Substitutions in a minibinder against peptide deformylase

The target is peptide deformylase from Candidatus Coatesbacteria.

Target sequence: MIFKIVIYGDPVLREFAGEVCEFNGELKDLAHNMVETLDYATGLGLAAPQVGISKRVIVVKFPVEGAEIDNDYSVLINPTLTISGENLIMEEGCLSFPEIFAEIPRRRFTEVEAFNISGEPVSGSYEELNARILQHEVDHLNGILFIDRMSKHTRKAIDSKLNELLKVSNKG

Starting binder sequence: SPSVRAIRRERDRAKGVAVAAKYAPKLKTEADREELRRAAGSGNLYLFFVVLSRLSLENGVSIKENLL

Modelled complex:
Amino acid sequence: MIFKIVIYGDPVLREFAGEVCEFNGELKDLAHNMVETLDYATGLGLAAPQVGISKRVIVVKFPVEGAEIDNDYSVLINPTLTISGENLIMEEGCLSFPEIFAEIPRRRFTEVEAFNISGEPVSGSYEELNARILQHEVDHLNGILFIDRMSKHTRKAIDSKLNELLKVSNKG
Amino acid sequence: SPSVRAIRRERDRAKGVAVAAKYAPKLKTEADREELRRAAGSGNLYLFFVVLSRLSLENGVSIKENLL
């Protein structure tokens, strides 16, 4: 099943997502549906709050040993990050912010500890693009949006676009 | 299923080729442009975005894609 991706203004995006305590069929269904949703969007990362589900589940389009759900995607449950290295500035776009793009500083290195959908521990060390993806998606689990990471100048420059998204979200 | 995997692979190749066509002209050298096109042609969208990400940094190119 393909989920509807929620847009900026939906309160779920600002929640602190709940820990997954049961590694059951409902979790497996969520994970497979998030993979299908991300695959349909042709994106590289998705967090459960972006599909209206306030749980600590992320999907990424790169291998995490032991967390692969198919050939192309990995699912991380209850992920925790250790970030390090210099800030790298790159353009980001988020599926919850249509047509909004900005330069975002992210730390160069990320170590992740998480669980797979069977509840088994997994870990990995990533850099640059994959480190950025993990930082972006875990931010969603903490109610942190990429607009919160923008420079003051950049954030002000998109005010009118953000107000338009809020109008659409409030009417939905 | 093998048919679902083939459809995904071809869609990913088509996406990579389309994005490469958008950004390759902004790269400074033919070697960089060829590297990007080769990555797109692989059908591995993850590898393609790794290559695009690196080349964009080296070339000062802004990438405007809703990927996250």

All the complexes described here are computer models, and the binding outcomes drawn from them are predictions rather than measurements.

The first design gives the binder glutamate in place of Lys15 and phenylalanine in place of Leu67. It comes out far behind the starting sequence in the prediction. Originally Lys15, in the binder's first helix, hydrogen-bonds to the target's Thr42, while Leu67, in its C-terminal tail, rests on the target's Leu44 and pairs backbones with Leu44 and Gly45. The variant cannot be placed reliably on the target, so its contacts are unknown, and the starting sequence remains the parent.

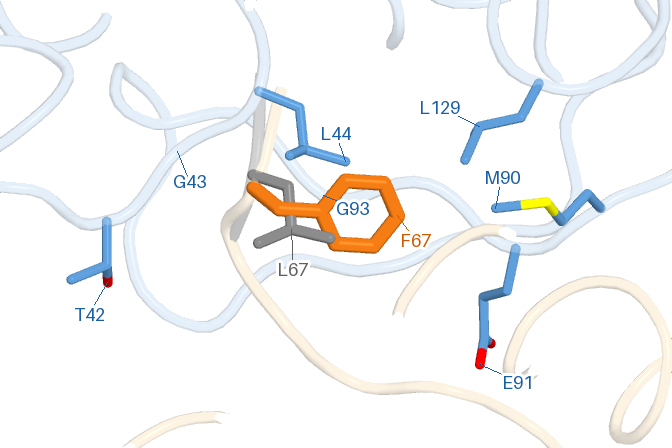
Phenylalanine in place of Leu67 near the target's Thr42, Leu44 and Gly93, with the old side chain in gray, the new in orange and target residues in blue. Here and below, any dashes link polar atoms that lie close in one sampled model; some don't hold up in repeat predictions, and the text doesn't count them.

With leucine in place of Phe49 and glutamine in place of Lys64, predicted affinity is much lower. The parent's Phe49, in the third helix, lies against the target's Leu44, and Lys64, in the tail, forms a salt bridge with the target's Glu91 and touches Phe101. A smaller hydrophobe and a lost charge could both matter, but no dependable binding geometry emerges to check.

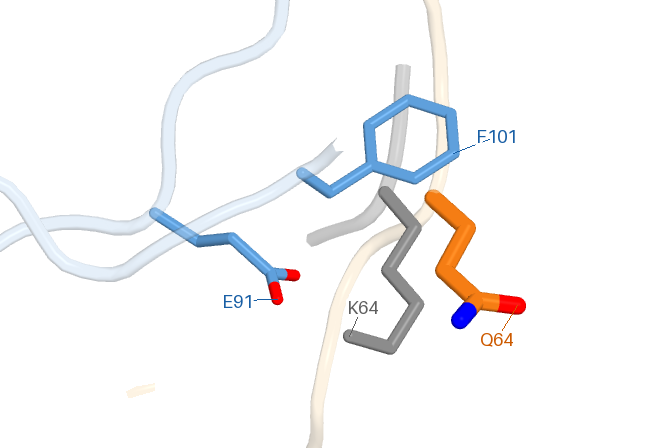
Glutamine in place of Lys64, with the target's Glu91 and Phe101.

Next come glutamate in place of Leu57 and leucine in place of Glu65, and the predicted effect is strongly negative. Leu57, in the third helix, only grazes the target's Ile89 and Met90, as Glu65, in the tail, does Gly93 and Phe101. Such light contacts do not explain the loss, and the variant's placement is uncertain.

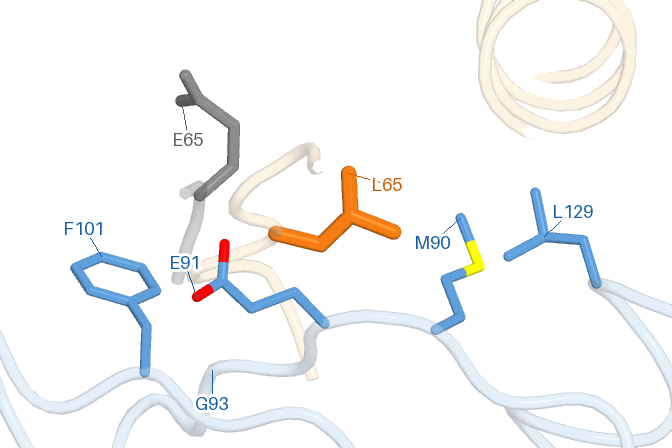
Leucine in place of Glu65, near the target's Glu91, Gly93 and Phe101.

Leucine in place of Phe49 returns, now with arginine in place of Lys64. This design also falls far behind in the prediction, with no trustworthy complex. Arginine keeps the charge that pairs with the target's Glu91, so charge alone does not rescue it. The shared leucine is a suspect, though neither substitution is tested alone.

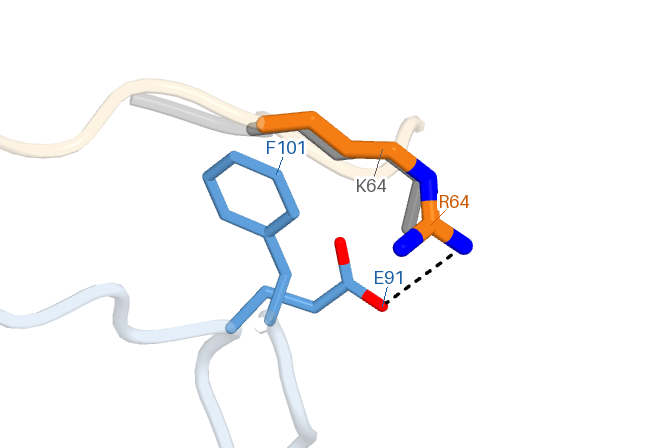
Arginine in place of Lys64, with the target's Glu91 and Phe101.

Tyrosine in place of Arg5, with methionine in place of Glu65, leaves predicted affinity about the same. In the first helix, Tyr5 settles against the target's Asn71, which arginine only brushed, while Met65 stays at the fringe. Both positions seem tolerant, but the parent sequence stays.

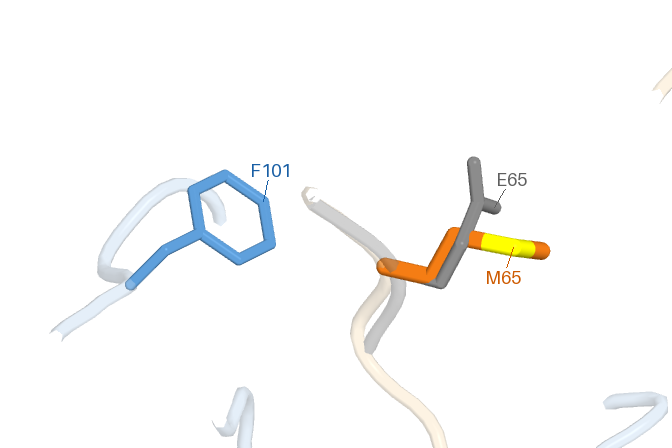
Methionine in place of Glu65, beside the target's Phe101.

For alanine in place of Lys64 and phenylalanine in place of Leu67, the predicted effect is large and negative. Alanine cannot form the salt bridge to the target's Glu91, and a ring might disturb the backbone pairing at the target's Leu44 and Gly45. Without a reliable complex, both explanations are guesses.

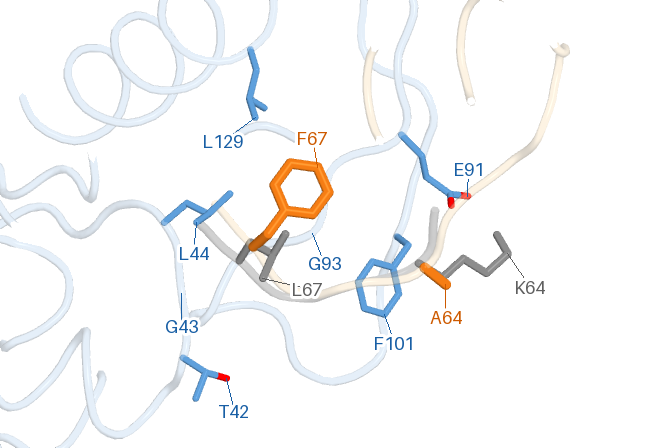
Phenylalanine in place of Leu67 and alanine in place of Lys64, with the target's Leu44, Glu91, Gly93 and Phe101.

A design with asparagine in place of Arg11 and histidine in place of Leu67 comes out behind in the prediction. It removes the first-helix charge that bridges to the target's Asp39 and brings a polar ring to the leucine's site on the target's Leu44. Its placement is again uncertain. Both kinds of ring at position 67 accompany losses, though always with a second substitution.

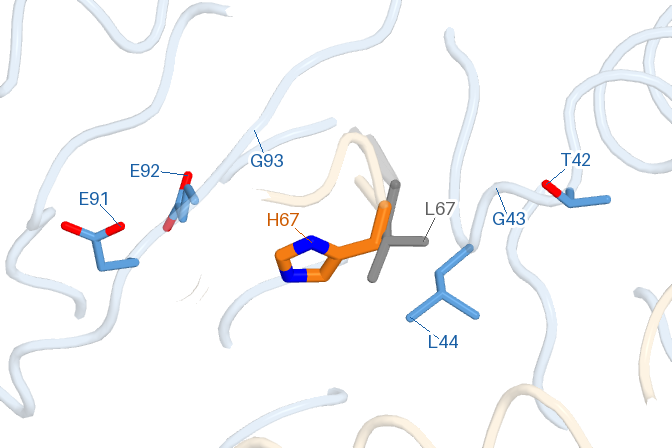
Histidine in place of Leu67, near the target's Thr42, Leu44 and Gly93.

Predicted affinity is lower with tyrosine in place of Lys15 and phenylalanine in place of Ser62. Tyr15 still touches the target's Thr42 but loses the hydrogen bond. In the tail, Phe62 trades serine's hydrogen bond to the target's Glu91 for packing on Glu91, Phe101 and Glu103. The binder's Lys64 also loses its salt bridge, and its Asn66 lets go of the target backbone at Cys94 and Phe97. The new contacts apparently fail to repay those polar ones.

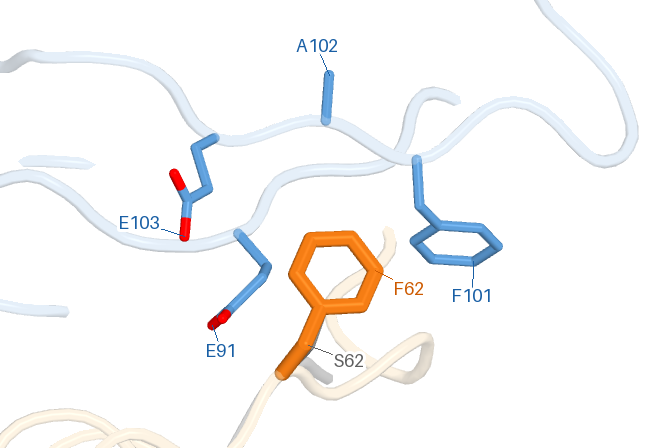
Phenylalanine in place of Ser62, with the target's Glu91, Phe101 and Glu103.

With lysine in place of Arg11 and tyrosine in place of Ser53, the design comes out ahead in the prediction. Lys11 keeps the salt bridge to the target's Asp39, adds a hydrogen bond to that residue's backbone and touches Thr42. In the third helix, serine reached only the target's Leu129, whereas Tyr53 also covers Met90, a hydrophobic surface suited to a ring. Either could be responsible, and both enter the parent sequence.

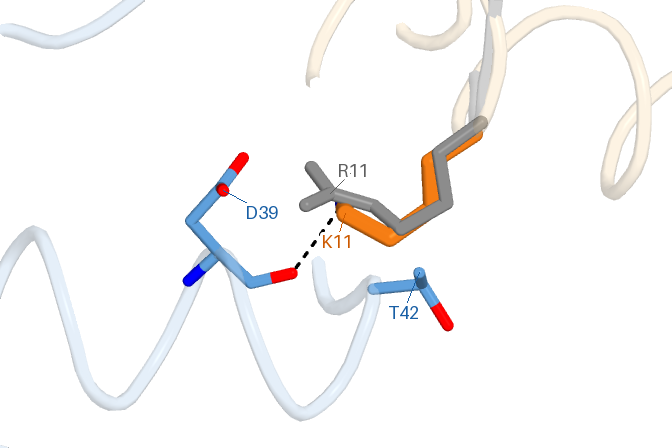
Lysine in place of Arg11, with the target's Asp39 and Thr42.

Asparagine in place of Tyr46 and tyrosine in place of Leu57 together have a positive predicted effect. Asn46, in the third helix, preserves tyrosine's packing on the target's Lys61 and Phe62 and its hydrogen bond to Asn130, and its short amide adds a bond to the Lys61 backbone. Tyr57 rests on the target's Met90, where leucine made little contact. This pair is carried forward too.

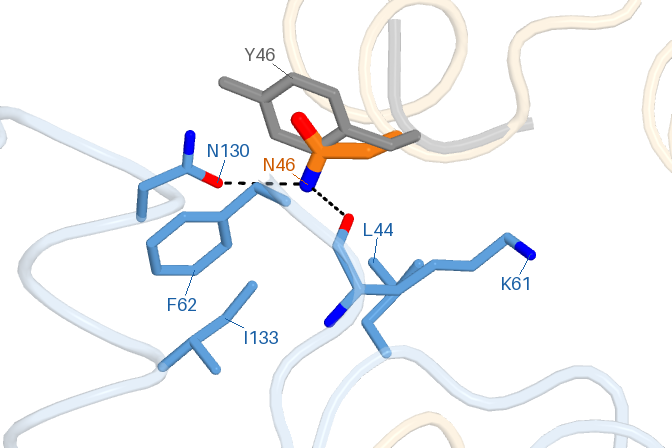
Asparagine in place of Tyr46, with the target's Lys61, Phe62 and Asn130.

Putting leucine in place of Asn46 and tyrosine in place of Ile63 lowers predicted affinity. Leu46 touches the target's Phe62 but cannot hydrogen-bond through its side chain, so the bonds to Lys61 and Asn130 disappear, a plausible cause. Tyr63, in the tail, makes only glancing contact, like isoleucine before it. The binder's Tyr53 gains a hydrogen bond to the target's Arg132, which seemingly does not compensate.

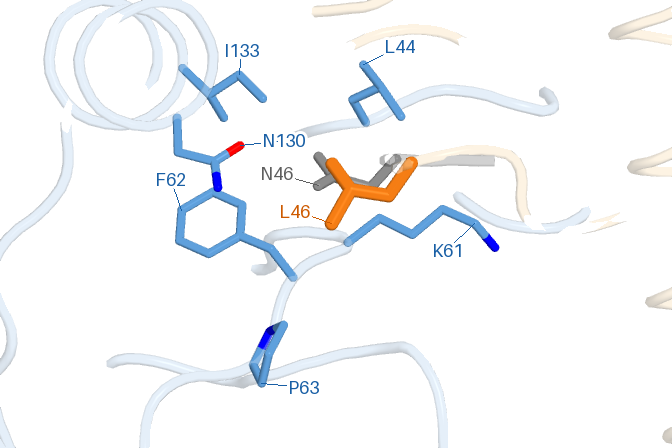
Leucine in place of Asn46, with the target's Lys61, Phe62 and Asn130.

Valine in place of Asn46, with tryptophan in place of Lys64, lands far behind in the prediction. Val46 retains only packing on the target's Lys61. Trp64 lies on the target's Glu91 and Phe101 but offers no charge for the salt bridge. The binder's Val50 and Tyr57 also lose touch with the target's Leu129 and Met90, respectively. Again a nonpolar residue at 46 accompanies a loss, although tryptophan may share the blame.

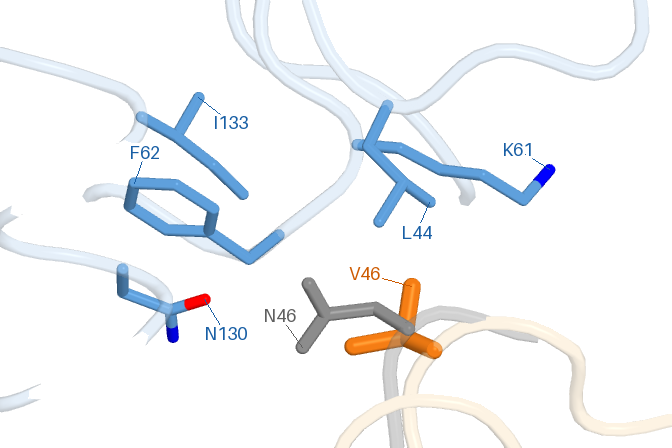
Valine in place of Asn46, with the target's Lys61, Phe62 and Asn130.

Predicted affinity is higher with leucine in place of Tyr57 and tyrosine in place of Ile63. The restored Leu57 keeps tyrosine's contact with the target's Met90, and Tyr63 now joins it there. The binder's Tyr53 gains packing on the target's Glu128 and Arg132 and a hydrogen bond to Arg132, while the tail gives up hydrogen bonds to the target's Gly93 and Phe97. Fuller coverage around Met90 may outweigh that cost. Since Tyr63 appears here in a gain, its earlier partner Leu46 looks more suspect. This design becomes the parent sequence.

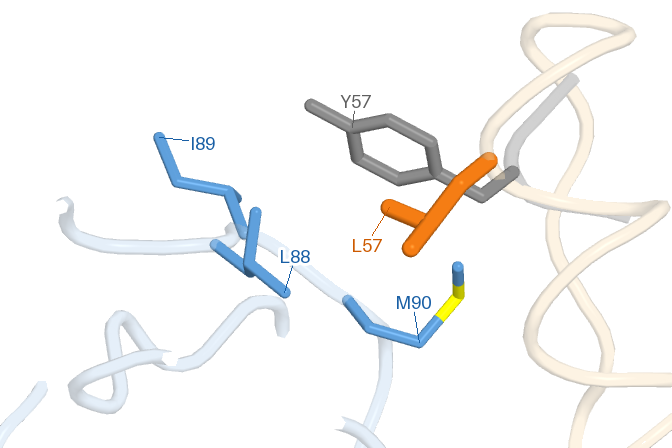
Leucine in place of Tyr57, with the target's Leu88, Ile89 and Met90.

Alanine in place of Ser56 and isoleucine in place of Val61 make no appreciable difference to the prediction. Ala56, in the third helix, touches the target's Met90 as serine does, suggesting the hydroxyl is dispensable. Ile61, in the tail, skims that methionine just as valine does. The parent sequence is kept.

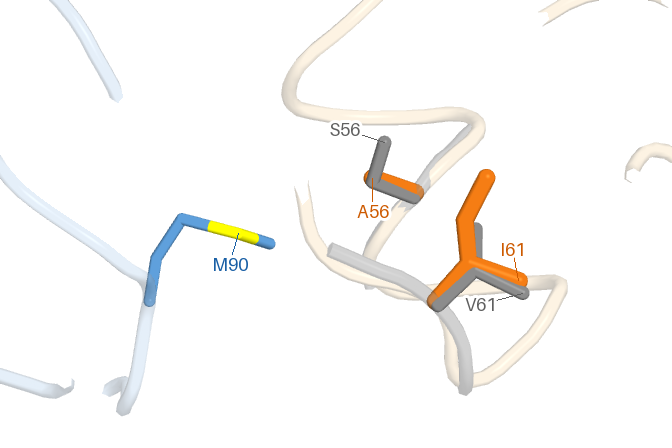
Alanine in place of Ser56 and isoleucine in place of Val61, beside the target's Met90.

With serine in place of Arg54 and phenylalanine in place of Leu68, predicted affinity is essentially unchanged. Position 54, in the third helix, hardly reaches the target's Glu128 either way. The terminal Leu68 sits against the target's Leu44, Glu92, Ile133 and His136. Phe68 gives up Leu44, gains Leu129, Arg132 and a backbone bond with Gly93, and keeps the backbone bond to Gln50. It looks like an even trade and is not adopted.

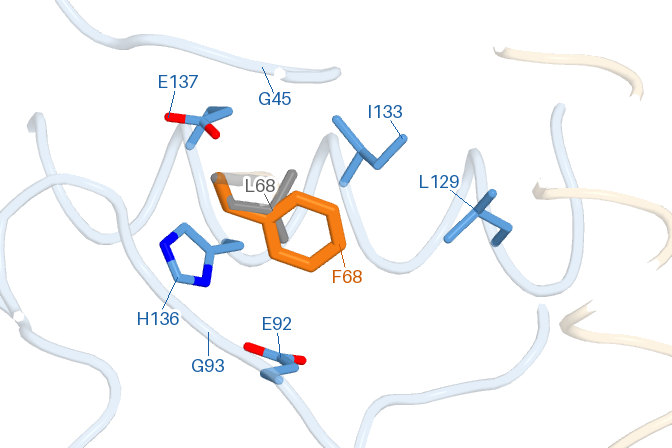
Phenylalanine in place of Leu68, with the target's Glu92, Leu129, Ile133 and His136.

Alanine in place of Arg54, again with phenylalanine in place of Leu68, is likewise level with the parent in the prediction. Phe68 makes the same contacts and Ala54 stays peripheral. The pocket appears to accept either hydrophobe, and Arg54 seems to contribute little. Neither substitution is kept.

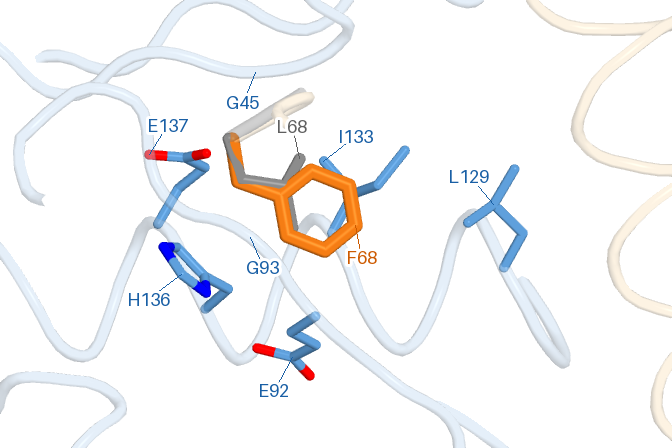
Phenylalanine in place of Leu68, with the target's Gly93, Leu129, Ile133 and His136.

The predicted effect of tryptophan in place of Tyr53 and aspartate in place of Tyr63 is negative. Trp53 reaches the target's Leu88 but loses Arg132, including the hydrogen bond. Asp63 largely withdraws from the target's Met90 and puts a negative charge near Glu91. The binder's Asn66 also loses its bonds to the target backbone at Cys94 and Leu95. Any of these could contribute.

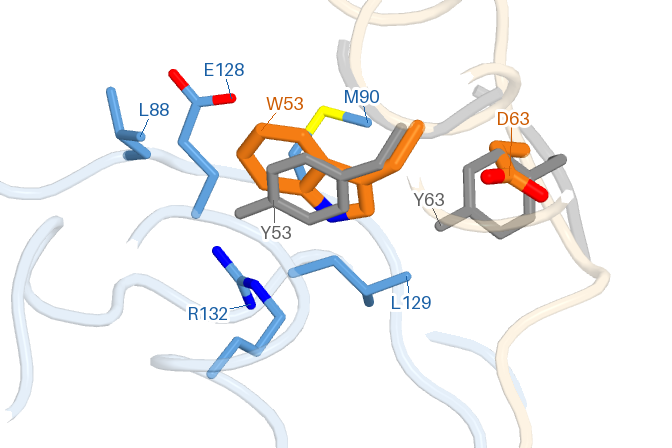
Tryptophan in place of Tyr53 and aspartate in place of Tyr63, with the target's Leu88, Met90, Leu129 and Arg132.

Glutamine in place of Arg8, with tyrosine in place of Val61, comes out behind in the prediction. Arg8, in the first helix, forms salt bridges with the target's Asp39 and Asp70, whereas neutral Gln8 only touches and hydrogen-bonds to Asp39. Tyr61 remains as marginal as valine, so the lost charge is the likelier cause.

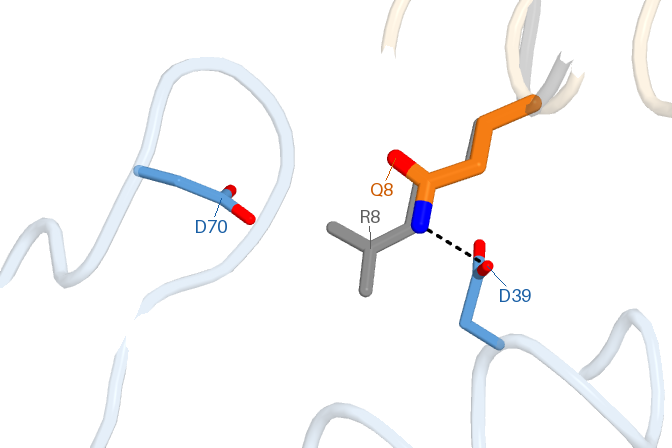
Glutamine in place of Arg8, with the target's Asp39 and Asp70.

The best design overall is therefore the standing parent sequence, with lysine in place of Arg11, asparagine in place of Tyr46, tyrosine in place of Ser53 and tyrosine in place of Ile63. Its interface is modeled with confidence, and its predicted affinity is much higher than the start's.

Final binder sequence: SPSVRAIRREKDRAKGVAVAAKYAPKLKTEADREELRRAAGSGNLNLFFVVLYRLSLENGVSYKENLL

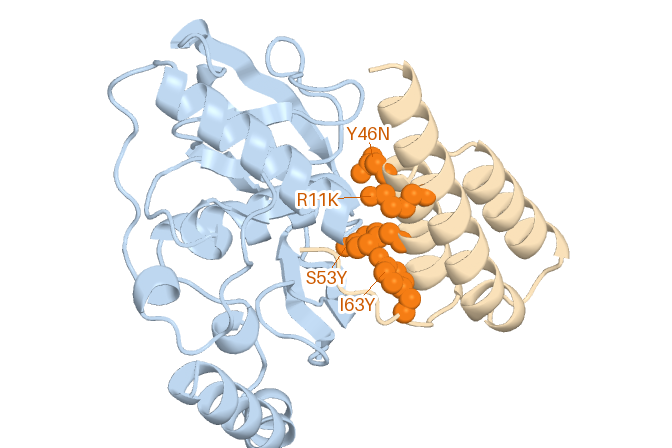
The whole final complex, with the target in pale blue, the binder in pale orange and the side chains that differ from the start as orange spheres.

Since substitutions come in pairs, the lessons for single positions are inferences. The predictions favor positive charge on the binder's first helix, with Arg8 and Lys11 facing the target's acidic patch around Asp39 and Asp70, and Lys15 hydrogen-bonding to Thr42. On the third helix they favor a compact polar residue at 46 that bonds to the target's Lys61 backbone and Asn130, and Phe49 against the target's Leu44. The binder's Tyr53, Leu57 and Tyr63 cover the target's Met90, with Tyr53 also reaching Leu129 and Arg132.

In the tail, the predictions favor keeping Lys64 on the target's Phe101, Asn66 bonded to the target backbone, Leu67 paired with the target's Leu44 and Gly45, and leucine or phenylalanine at 68 against the target's Ile133 and His136. Every replacement of Lys64 accompanies a large predicted loss, although the best design lacks its salt bridge, so the reason is unsettled. Binder positions 5, 54 and 56 look more forgiving. The predictions argue against neutralizing 8 or 11, nonpolar residues at 46, shrinking Phe49, rings at 62 or 67, and acidic residues at 15, 57 or 63.